Nanobody designs against a Microgenomates peptidase A2 domain-containing protein

A strand glutamate flanked by two prolines, a charged group amid largely nonpolar neighbors, was the most distinctive residue of the site on this peptidase A2 domain-containing protein from the Microgenomates group. All structures and binding effects described here were inferred by computation, and none was observed experimentally.

Target sequence: MKLKFPYESKPTLNFGNIPTIKLKIEVETPQGFIPLLFLFDTGADVTSLPISSAGKLGINLDKCPKEPMSGYEGGNVEVYLSKLNVKFNKQTFTIPCVFSPNENVPILLGRAGIITRFNIKLDAKNKEITFEEI

Starting nanobody sequence: QVQLVESGGGLVQPGGSLRLSCAASRSMENTLSVGWYRQAPGKERESVASHIYLPNTYYADSVKGRFTISRDNAKNTVYLQMNSLKPEDTAVYYCTTFDWETQERSWGQGTQVTVSS

Here is the predicted structure of the unmutated complex.
């Protein structure tokens, strides 16, 4: 199965429009699947969401394991370990995720649970990214 | 349930080194987080080091630059390299893992590290 997404462009002050890979992916909640906009970040090991999003997703952080990590500005913070049920086009599967106190960054789609499922192609000519099931 | 068995503890002089090992009973393919905690007599259990799939590895301030956590998925083993040991590092050291698919946290039974002259 092959899934294709167009590149989006992000305007910049000094470099014109730069391609950005944002994926609208449905995530299961108690109210059904809702779309979330993920920034696909191959530099991220694991999918990351802000703590404020947990309630909307029906995830009780009090029941999630916590792990310390280095904070965005060098302090120590805690993240919550969880998972998401996602619908990627017509395919439903589970990925690991963390909930982070850093509310000022986009929702990141990381490698865990993703790059082991798909061969991923960046197509500059067609300005799209393709996920092909292995 | 994953069983974790720590080894490598013992008695060591200040300034010495130890390498703790933690063998997991099953594949660590779905292990999102690995970590080491310690508990000294009369004190609360505290996190010493942890590693998630995130780019950063956490170390407690008291051990930064001296301790290194690592994992070998092929051997289903977590390690803690402890250098420049101090008497205040004396504690029982516990290995822990978190499996993101089953949502289970597992703990080892601990290994004693004693740093004394």
């Amino acid at each position: 199965m092959k899934l294709k997404f167009p590149y989006e462009s992000k305007p910049t002050l000094n470099f014109g429009n730069i391609p950005t890979i944002k994926l609208k992916i449905e995530v299961e909640t108690p109210q059904g699947f809702i779309p979330l906009l993920f920034l696909f970040d191959t530099g991220a090991d694991v999918t990351s969401l802000p703590i404020s999003s947990a309630g909307k997703l029906g995830i009780n952080l009090d029941k999630c394991p916590k792990e310390p990590m280095s904070g965005y500005e060098g302090g120590n913070v805690e993240v919550y370990l969880s998972k998401l049920n996602v619908k990627f086009n017509k395919q439903t599967f589970t990925i690991p995720c963390v909930f982070s106190p850093n509310e000022n960054v986009p929702i990141l789609l990381g490698r865990a649970g993703i790059i082991t499922r798909f061969n991923i192609k960046l197509d500059a000519k067609n300005k799209e990214i393709t996920f092909e099931e292995i | 349930q994953v069983q974790l068995v720590e080894s490598g503890g013992g008695l060591v002089q200040p300034g010495g080194s130890l390498r703790l090992s933690c063998a997991a009973s099953r594949s660590m393919e779905n292990t999102l987080s690995v970590g080491w905690y310690r508990q000294a007599p009369g004190k609360e259990r505290e996190s010493v080091a942890s590693h998630i799939y995130l780019p950063n590895t956490y170390y407690a301030d008291s051990v930064k630059g001296r301790f290194t956590i690592s994992r070998d998925n092929a051997k289903n083993t977590v390690y803690l390299q402890m250098n420049s040991l101090k008497p205040e590092d004396t504690a029982v050291y516990y290995c822990t893992t978190f499996d993101w698919e089953t949502q289970e946290r597992s703990w080892g039974q601990g290994t004693q590290v004693t740093v004394s002259s």

Both chains are numbered sequentially, with no antibody scheme. The target's glutamate, Glu67, initially met the binder's Ser33 (CDR1) and Arg105 (CDR3). The binder's Leu32, Phe98 and Trp100 covered a nonpolar patch around target Leu81 and Pro96, while CDR2 lay against Asp45 and Pro68. Each design was made from, and compared with, the best so far, termed the baseline.

The first design placed lysine, serine and methionine at Ser50, Thr57 and Tyr58 in CDR2, and glutamate at Gln103 in CDR3. Predicted affinity fell sharply. Tyr58 had rested on target Pro68 and Asn76, and Gln103 on Lys83, whereas the other two made only glancing contact. No reliable complex was obtained, and no single edit could be blamed.

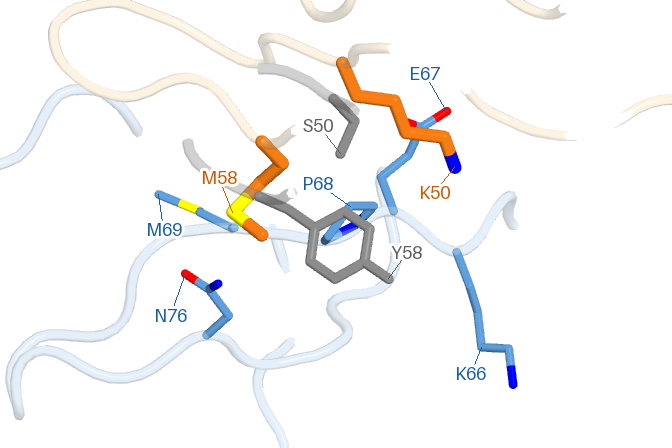
Methionine in place of Tyr58 and lysine in place of Ser50, near target Glu67, Pro68 and Asn76, with old side chains gray, new ones orange and target residues blue. Here and below, any dashes link polar atoms that lie close in one sampled model; the discussion ignores those that don't recur across predictions.

Arginine in place of Pro55 (CDR2), with tyrosine in place of Trp100 (CDR3), was predicted to boost binding. Proline had only grazed target Asp45. Arginine formed a salt bridge with it and hydrogen bonded to the Gly43 backbone, despite approaching the like-charged Arg111. Tyrosine kept tryptophan's packing on target Thr94, Ile95 and Pro96. The framework's Tyr37 and Ser47 also reached target Glu67 and Pro68, respectively, while Ser33 lost its hydrogen bond. Both edits entered the baseline, their shares of the gain unresolved.

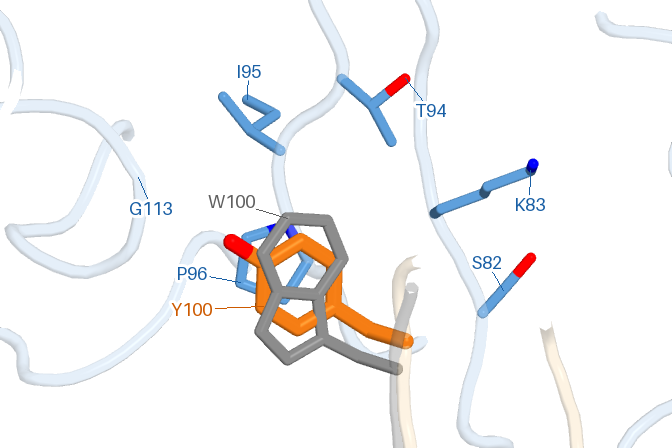
Tyrosine in place of Trp100, near target Thr94, Ile95 and Pro96.

With arginine in place of Leu54 and leucine in place of Tyr100, the design underperformed badly in silico. The backbone of Leu54 had hydrogen bonded to target Asp45, and the Tyr100 ring had covered Thr94 through Pro96. The new complex could not be modelled with confidence, leaving both edits suspect.

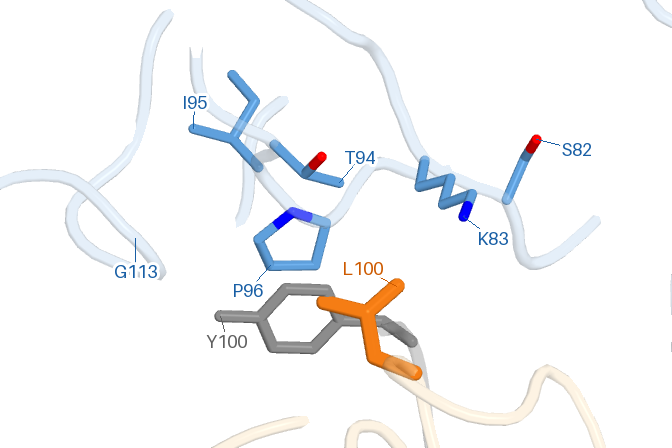
Leucine in place of Tyr100, near target Thr94, Ile95 and Pro96.

Methionine in place of Tyr100, on its own, was expected to reduce affinity greatly, and yielded no dependable binding mode. Since tryptophan and tyrosine had both been accommodated, the target surface from Thr94 to Pro96 probably needed a broad, flat ring, which a flexible aliphatic chain could not imitate.

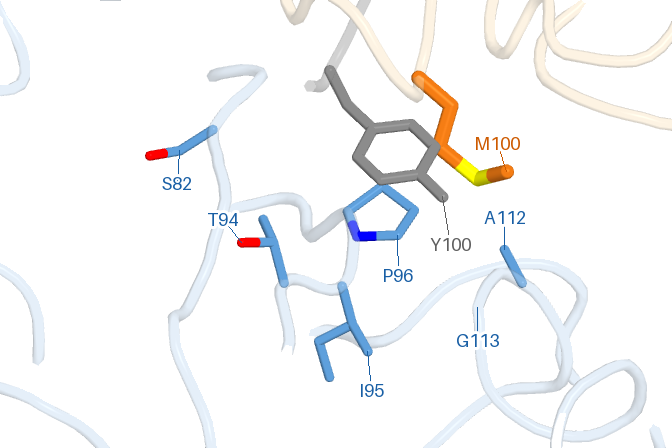
Methionine in place of Tyr100, near target Thr94, Ile95 and Pro96.

Leucine in place of Ile52 and alanine in place of Arg55 left predicted affinity about level, and the baseline stood. Leucine packed on target Met69 as isoleucine had. Alanine gave up the salt bridge to Asp45 but kept the backbone hydrogen bond to it. The bridge therefore seemed dispensable, perhaps because repulsion from target Arg111 offset it, although compensation by Leu52 could not be excluded.

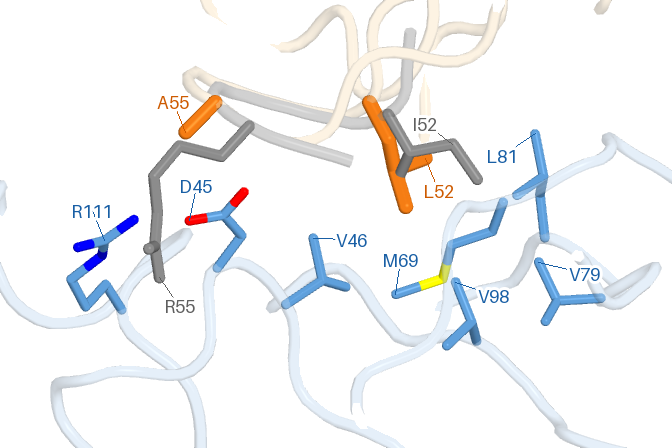
Leucine in place of Ile52 and alanine in place of Arg55, near target Asp45, Met69 and Arg111.

Asparagine in place of Glu101, in CDR3, made little difference in silico and was not kept. Packing on target Thr94 disappeared, but the hydrogen bond to Lys83 survived. That bond came from the binder's main chain, which plausibly explained the tolerance.

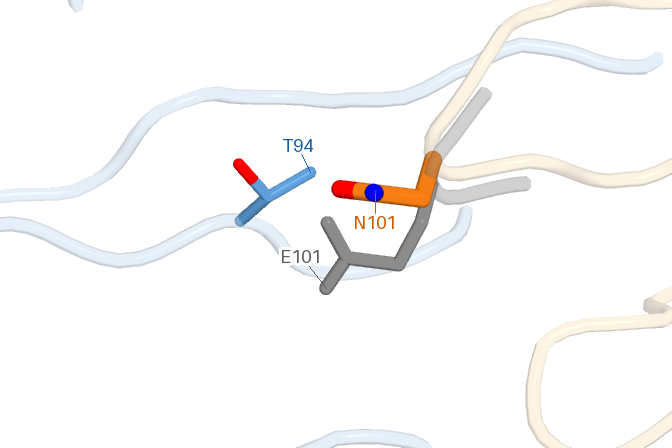
Asparagine in place of Glu101, near target Thr94.

Leucine in place of Tyr58 was predicted to diminish binding. It still touched target Pro68 and Asn76, but no longer Met69. The framework contacts of Tyr37 and Ser47 also vanished, though Ser33 regained its bond to target Glu67. The larger aromatic side chain may have helped seat this face of the nanobody along the strand.

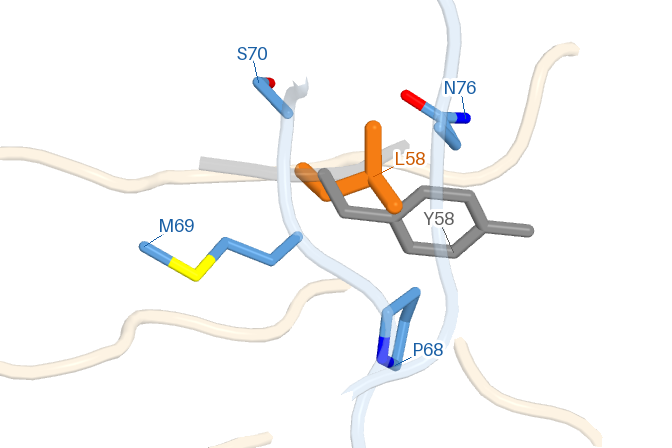
Leucine in place of Tyr58, near target Pro68, Met69 and Asn76.

The next design had proline in place of Leu32, alanine in place of Ile52, glutamine in place of Arg55 and leucine in place of Arg105. Its predicted affinity dropped steeply, and no credible complex emerged. Leu32 had packed on target Val46, Leu81 and Pro96, Ile52 on Met69, and the arginines had paired with Asp45 and Glu67. Smaller nonpolar side chains and lost charges could each have contributed.

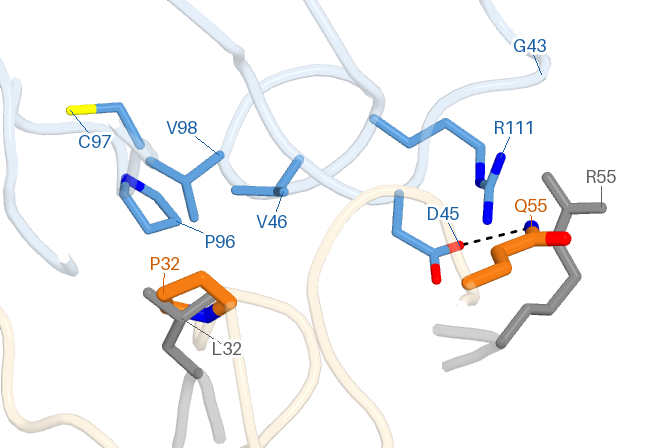
Proline in place of Leu32 and glutamine in place of Arg55, near target Asp45, Val46 and Pro96.

Tryptophan in place of Leu32, with asparagine in place of Tyr53, was expected to reduce affinity severely. The model gave no trustworthy placement. An indole may have been too bulky where leucine had fitted among target Val46, Leu81 and Pro96, or asparagine too small and polar to replace tyrosine's packing on Asp45 and Ala112.

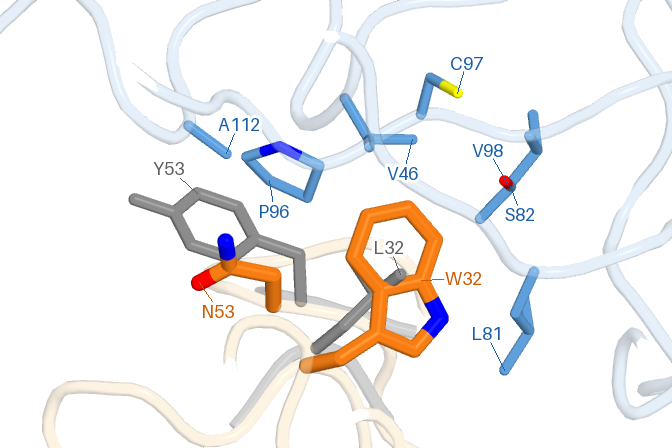
Tryptophan in place of Leu32 and asparagine in place of Tyr53, near target Val46, Leu81, Pro96 and Ala112.

Valine in place of Phe98, in CDR3, performed much like the baseline in silico and was set aside. The smaller side chain still reached target Pro65 and Leu81, while contacts elsewhere were both gained and lost. A ring was apparently not required for this nonpolar contact.

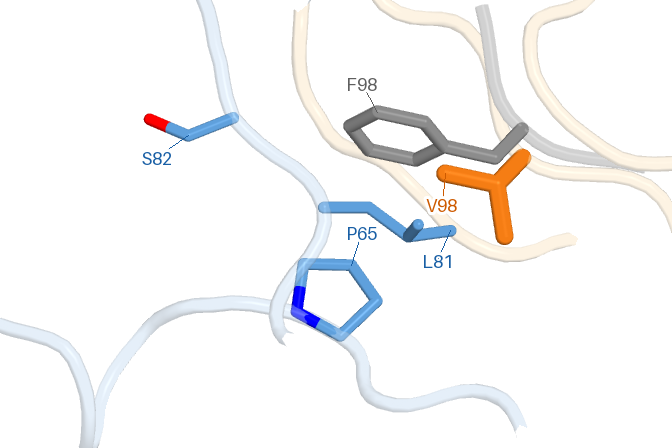
Valine in place of Phe98, near target Pro65 and Leu81.

With tryptophan in place of Phe98, predicted affinity rose. The indole retained target Pro65 and Leu81 and extended to Ser82, suggesting that it covered surface that neither phenylalanine nor valine could reach. At target Glu67, the binder's Ser33 recovered its hydrogen bond while Tyr37 lost contact. Trp98 joined the baseline.

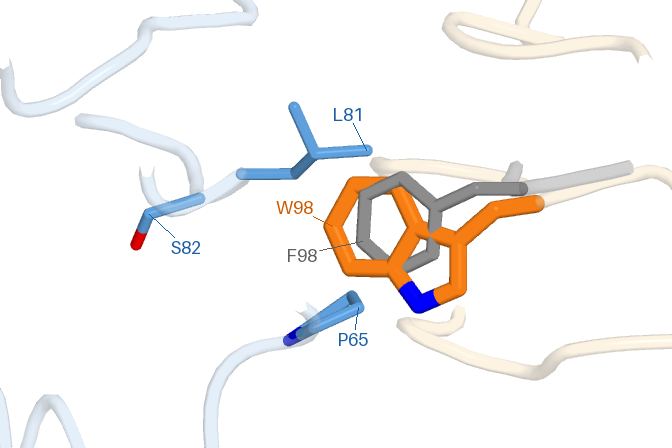
Tryptophan in place of Phe98, near target Pro65, Leu81 and Ser82.

Valine in place of Ile52, phenylalanine in place of Tyr53, and glycine in place of both Arg55 and Glu101 were together predicted to diminish binding greatly. Valine fell short of target Met69, and phenylalanine kept Ala112 but lost Asp45. Gly55 retained only a backbone bond to Asp45, and Gly101 scarcely met Lys83. Thinner packing and more flexible loops were both plausible causes.

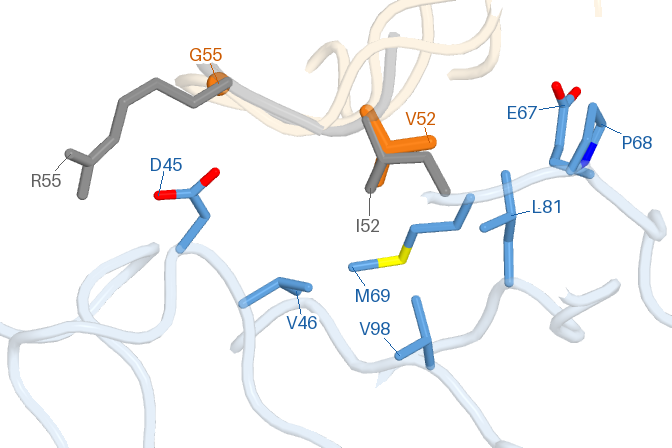
Valine in place of Ile52 and glycine in place of Arg55, near target Asp45, Glu67 and Met69.

Tyrosine in place of Ser33, in CDR1, outperformed the baseline in silico. Like serine, it hydrogen bonded to target Glu67, but it also packed against that residue and Leu81. A hydroxyl carried on a ring seemed well suited to a carboxylate beside a nonpolar patch. The framework contacts of Tyr37 and Ser47 returned, and Tyr33 was carried forward.

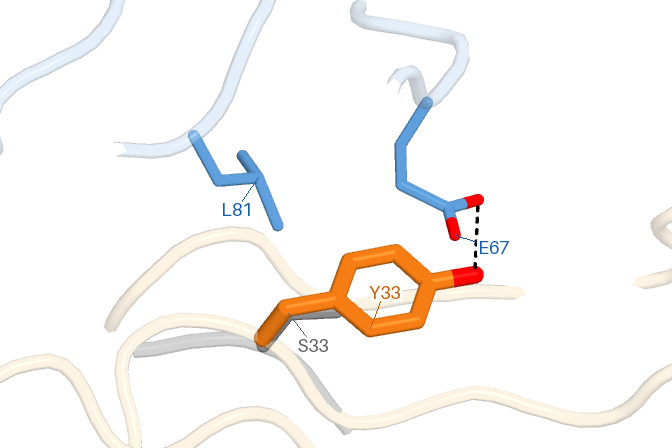
Tyrosine in place of Ser33, near target Glu67 and Leu81.

Leucine in place of both Tyr33 and Arg105 was expected to reduce affinity markedly. Leu33 preserved the packing on target Glu67 and Leu81 but could not hydrogen bond, and Leu105 lost the salt bridge to Glu67 without finding another stable contact. Framework packing also receded. Covering the carboxylate while removing polar partners was probably costly, though the edits were not separated.

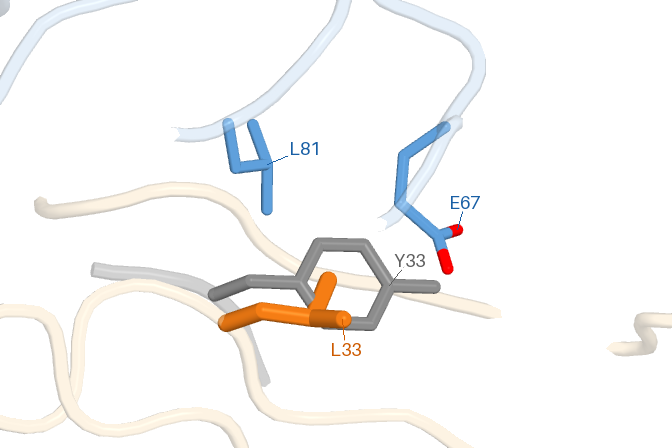
Leucine in place of Tyr33, near target Glu67 and Leu81.

Glutamate in place of Leu54 left predicted binding essentially unchanged, and the baseline was retained. Both residues only brushed target Asp45, so the added negative charge presumably lay too far out to matter.

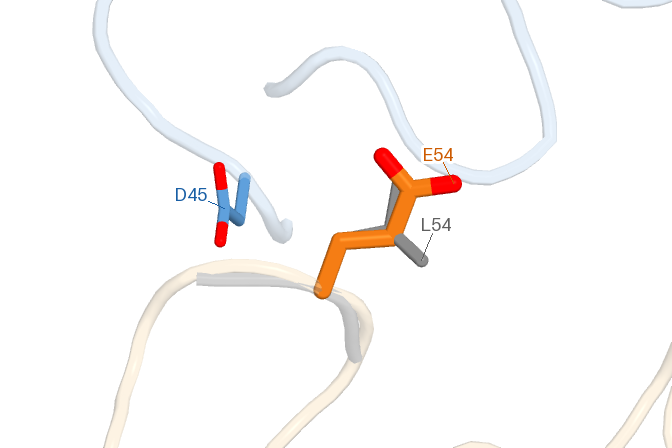
Glutamate in place of Leu54, near target Asp45.

Leucine in place of Ile52, with tyrosine in place of Gln103, underperformed by a wide margin in silico. Leucine kept target Met69 and added Val98, while tyrosine kept Lys83 and hydrogen bonded to Ser82. These added contacts did not explain the loss. The earlier tolerance of Leu52 pointed tentatively to Tyr103.

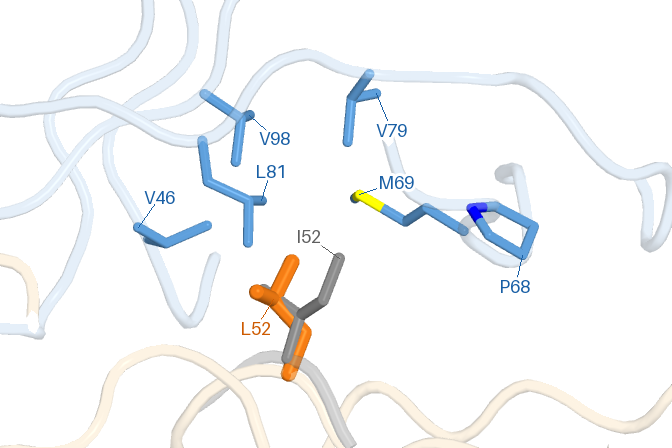
Leucine in place of Ile52, near target Met69 and Val98.

Leucine in place of Tyr53, isoleucine in place of Thr57, and glutamate in place of both Leu54 and Gln103 were together predicted to boost binding, and formed the new baseline. Leu53 stayed on target Asp45 and exchanged Ala112 for Val46. Glu54 made a backbone hydrogen bond to Asp45, and Ile57 kept threonine's backbone bond to Ser70, although the binder's Asn56 lost its own bond there. Glu103 added a salt bridge to glutamine's packing on target Lys83. That charge pair was a plausible contributor, but no edit could be credited individually.

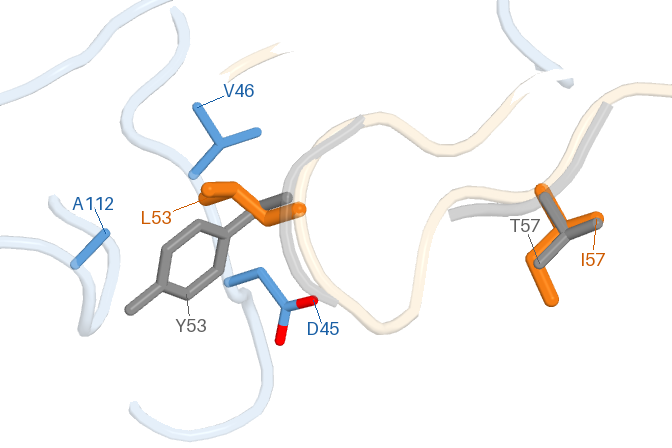
Leucine in place of Tyr53 and isoleucine in place of Thr57, with target Asp45, Val46 and Ala112.

This design was the best overall, with a confidently modelled interface and a predicted affinity far above that of the start. It carried the edits Tyr33, Leu53, Glu54, Arg55, Ile57, Trp98, Tyr100 and Glu103.

Final nanobody sequence: QVQLVESGGGLVQPGGSLRLSCAASRSMENTLYVGWYRQAPGKERESVASHILERNIYYADSVKGRFTISRDNAKNTVYLQMNSLKPEDTAVYYCTTWDYETEERSWGQGTQVTVSS

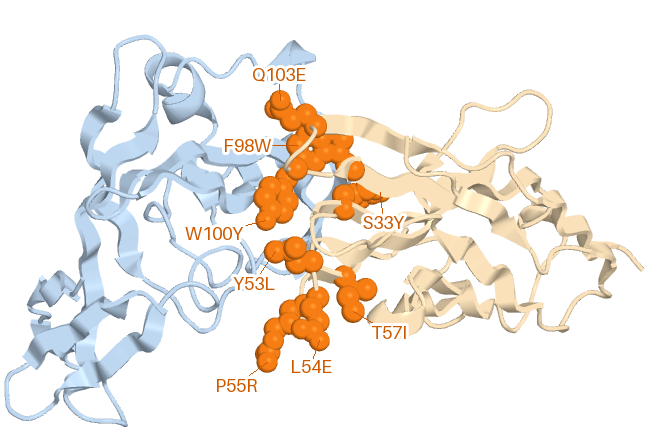
The whole final complex, with the target pale blue, the binder pale orange and side chains that differ from the start as orange spheres.

The predictions favored aromatic side chains at binder positions tested by single edits: tyrosine at 33 against target Glu67 and Leu81, tyrosine at 58 along Pro68, tryptophan at 98 over Pro65, Leu81 and Ser82, and a ring at 100 on Thr94 through Pro96. Evidence from combined edits, which was less certain, favored keeping leucine at 32 and isoleucine or leucine at 52. It also favored complementary charges, with Arg105 joining Tyr33 and Tyr37 at target Glu67, and Glu103 facing Lys83. Binder positions 54, 55 and 101 hydrogen bonded through their backbones and tolerated some side-chain changes. The predictions argued against aliphatic replacements at 58 and 100 and, more tentatively, against removing the polar partners of target Glu67, placing proline or tryptophan at 32, tyrosine at 103, or glycines in the contacting loops.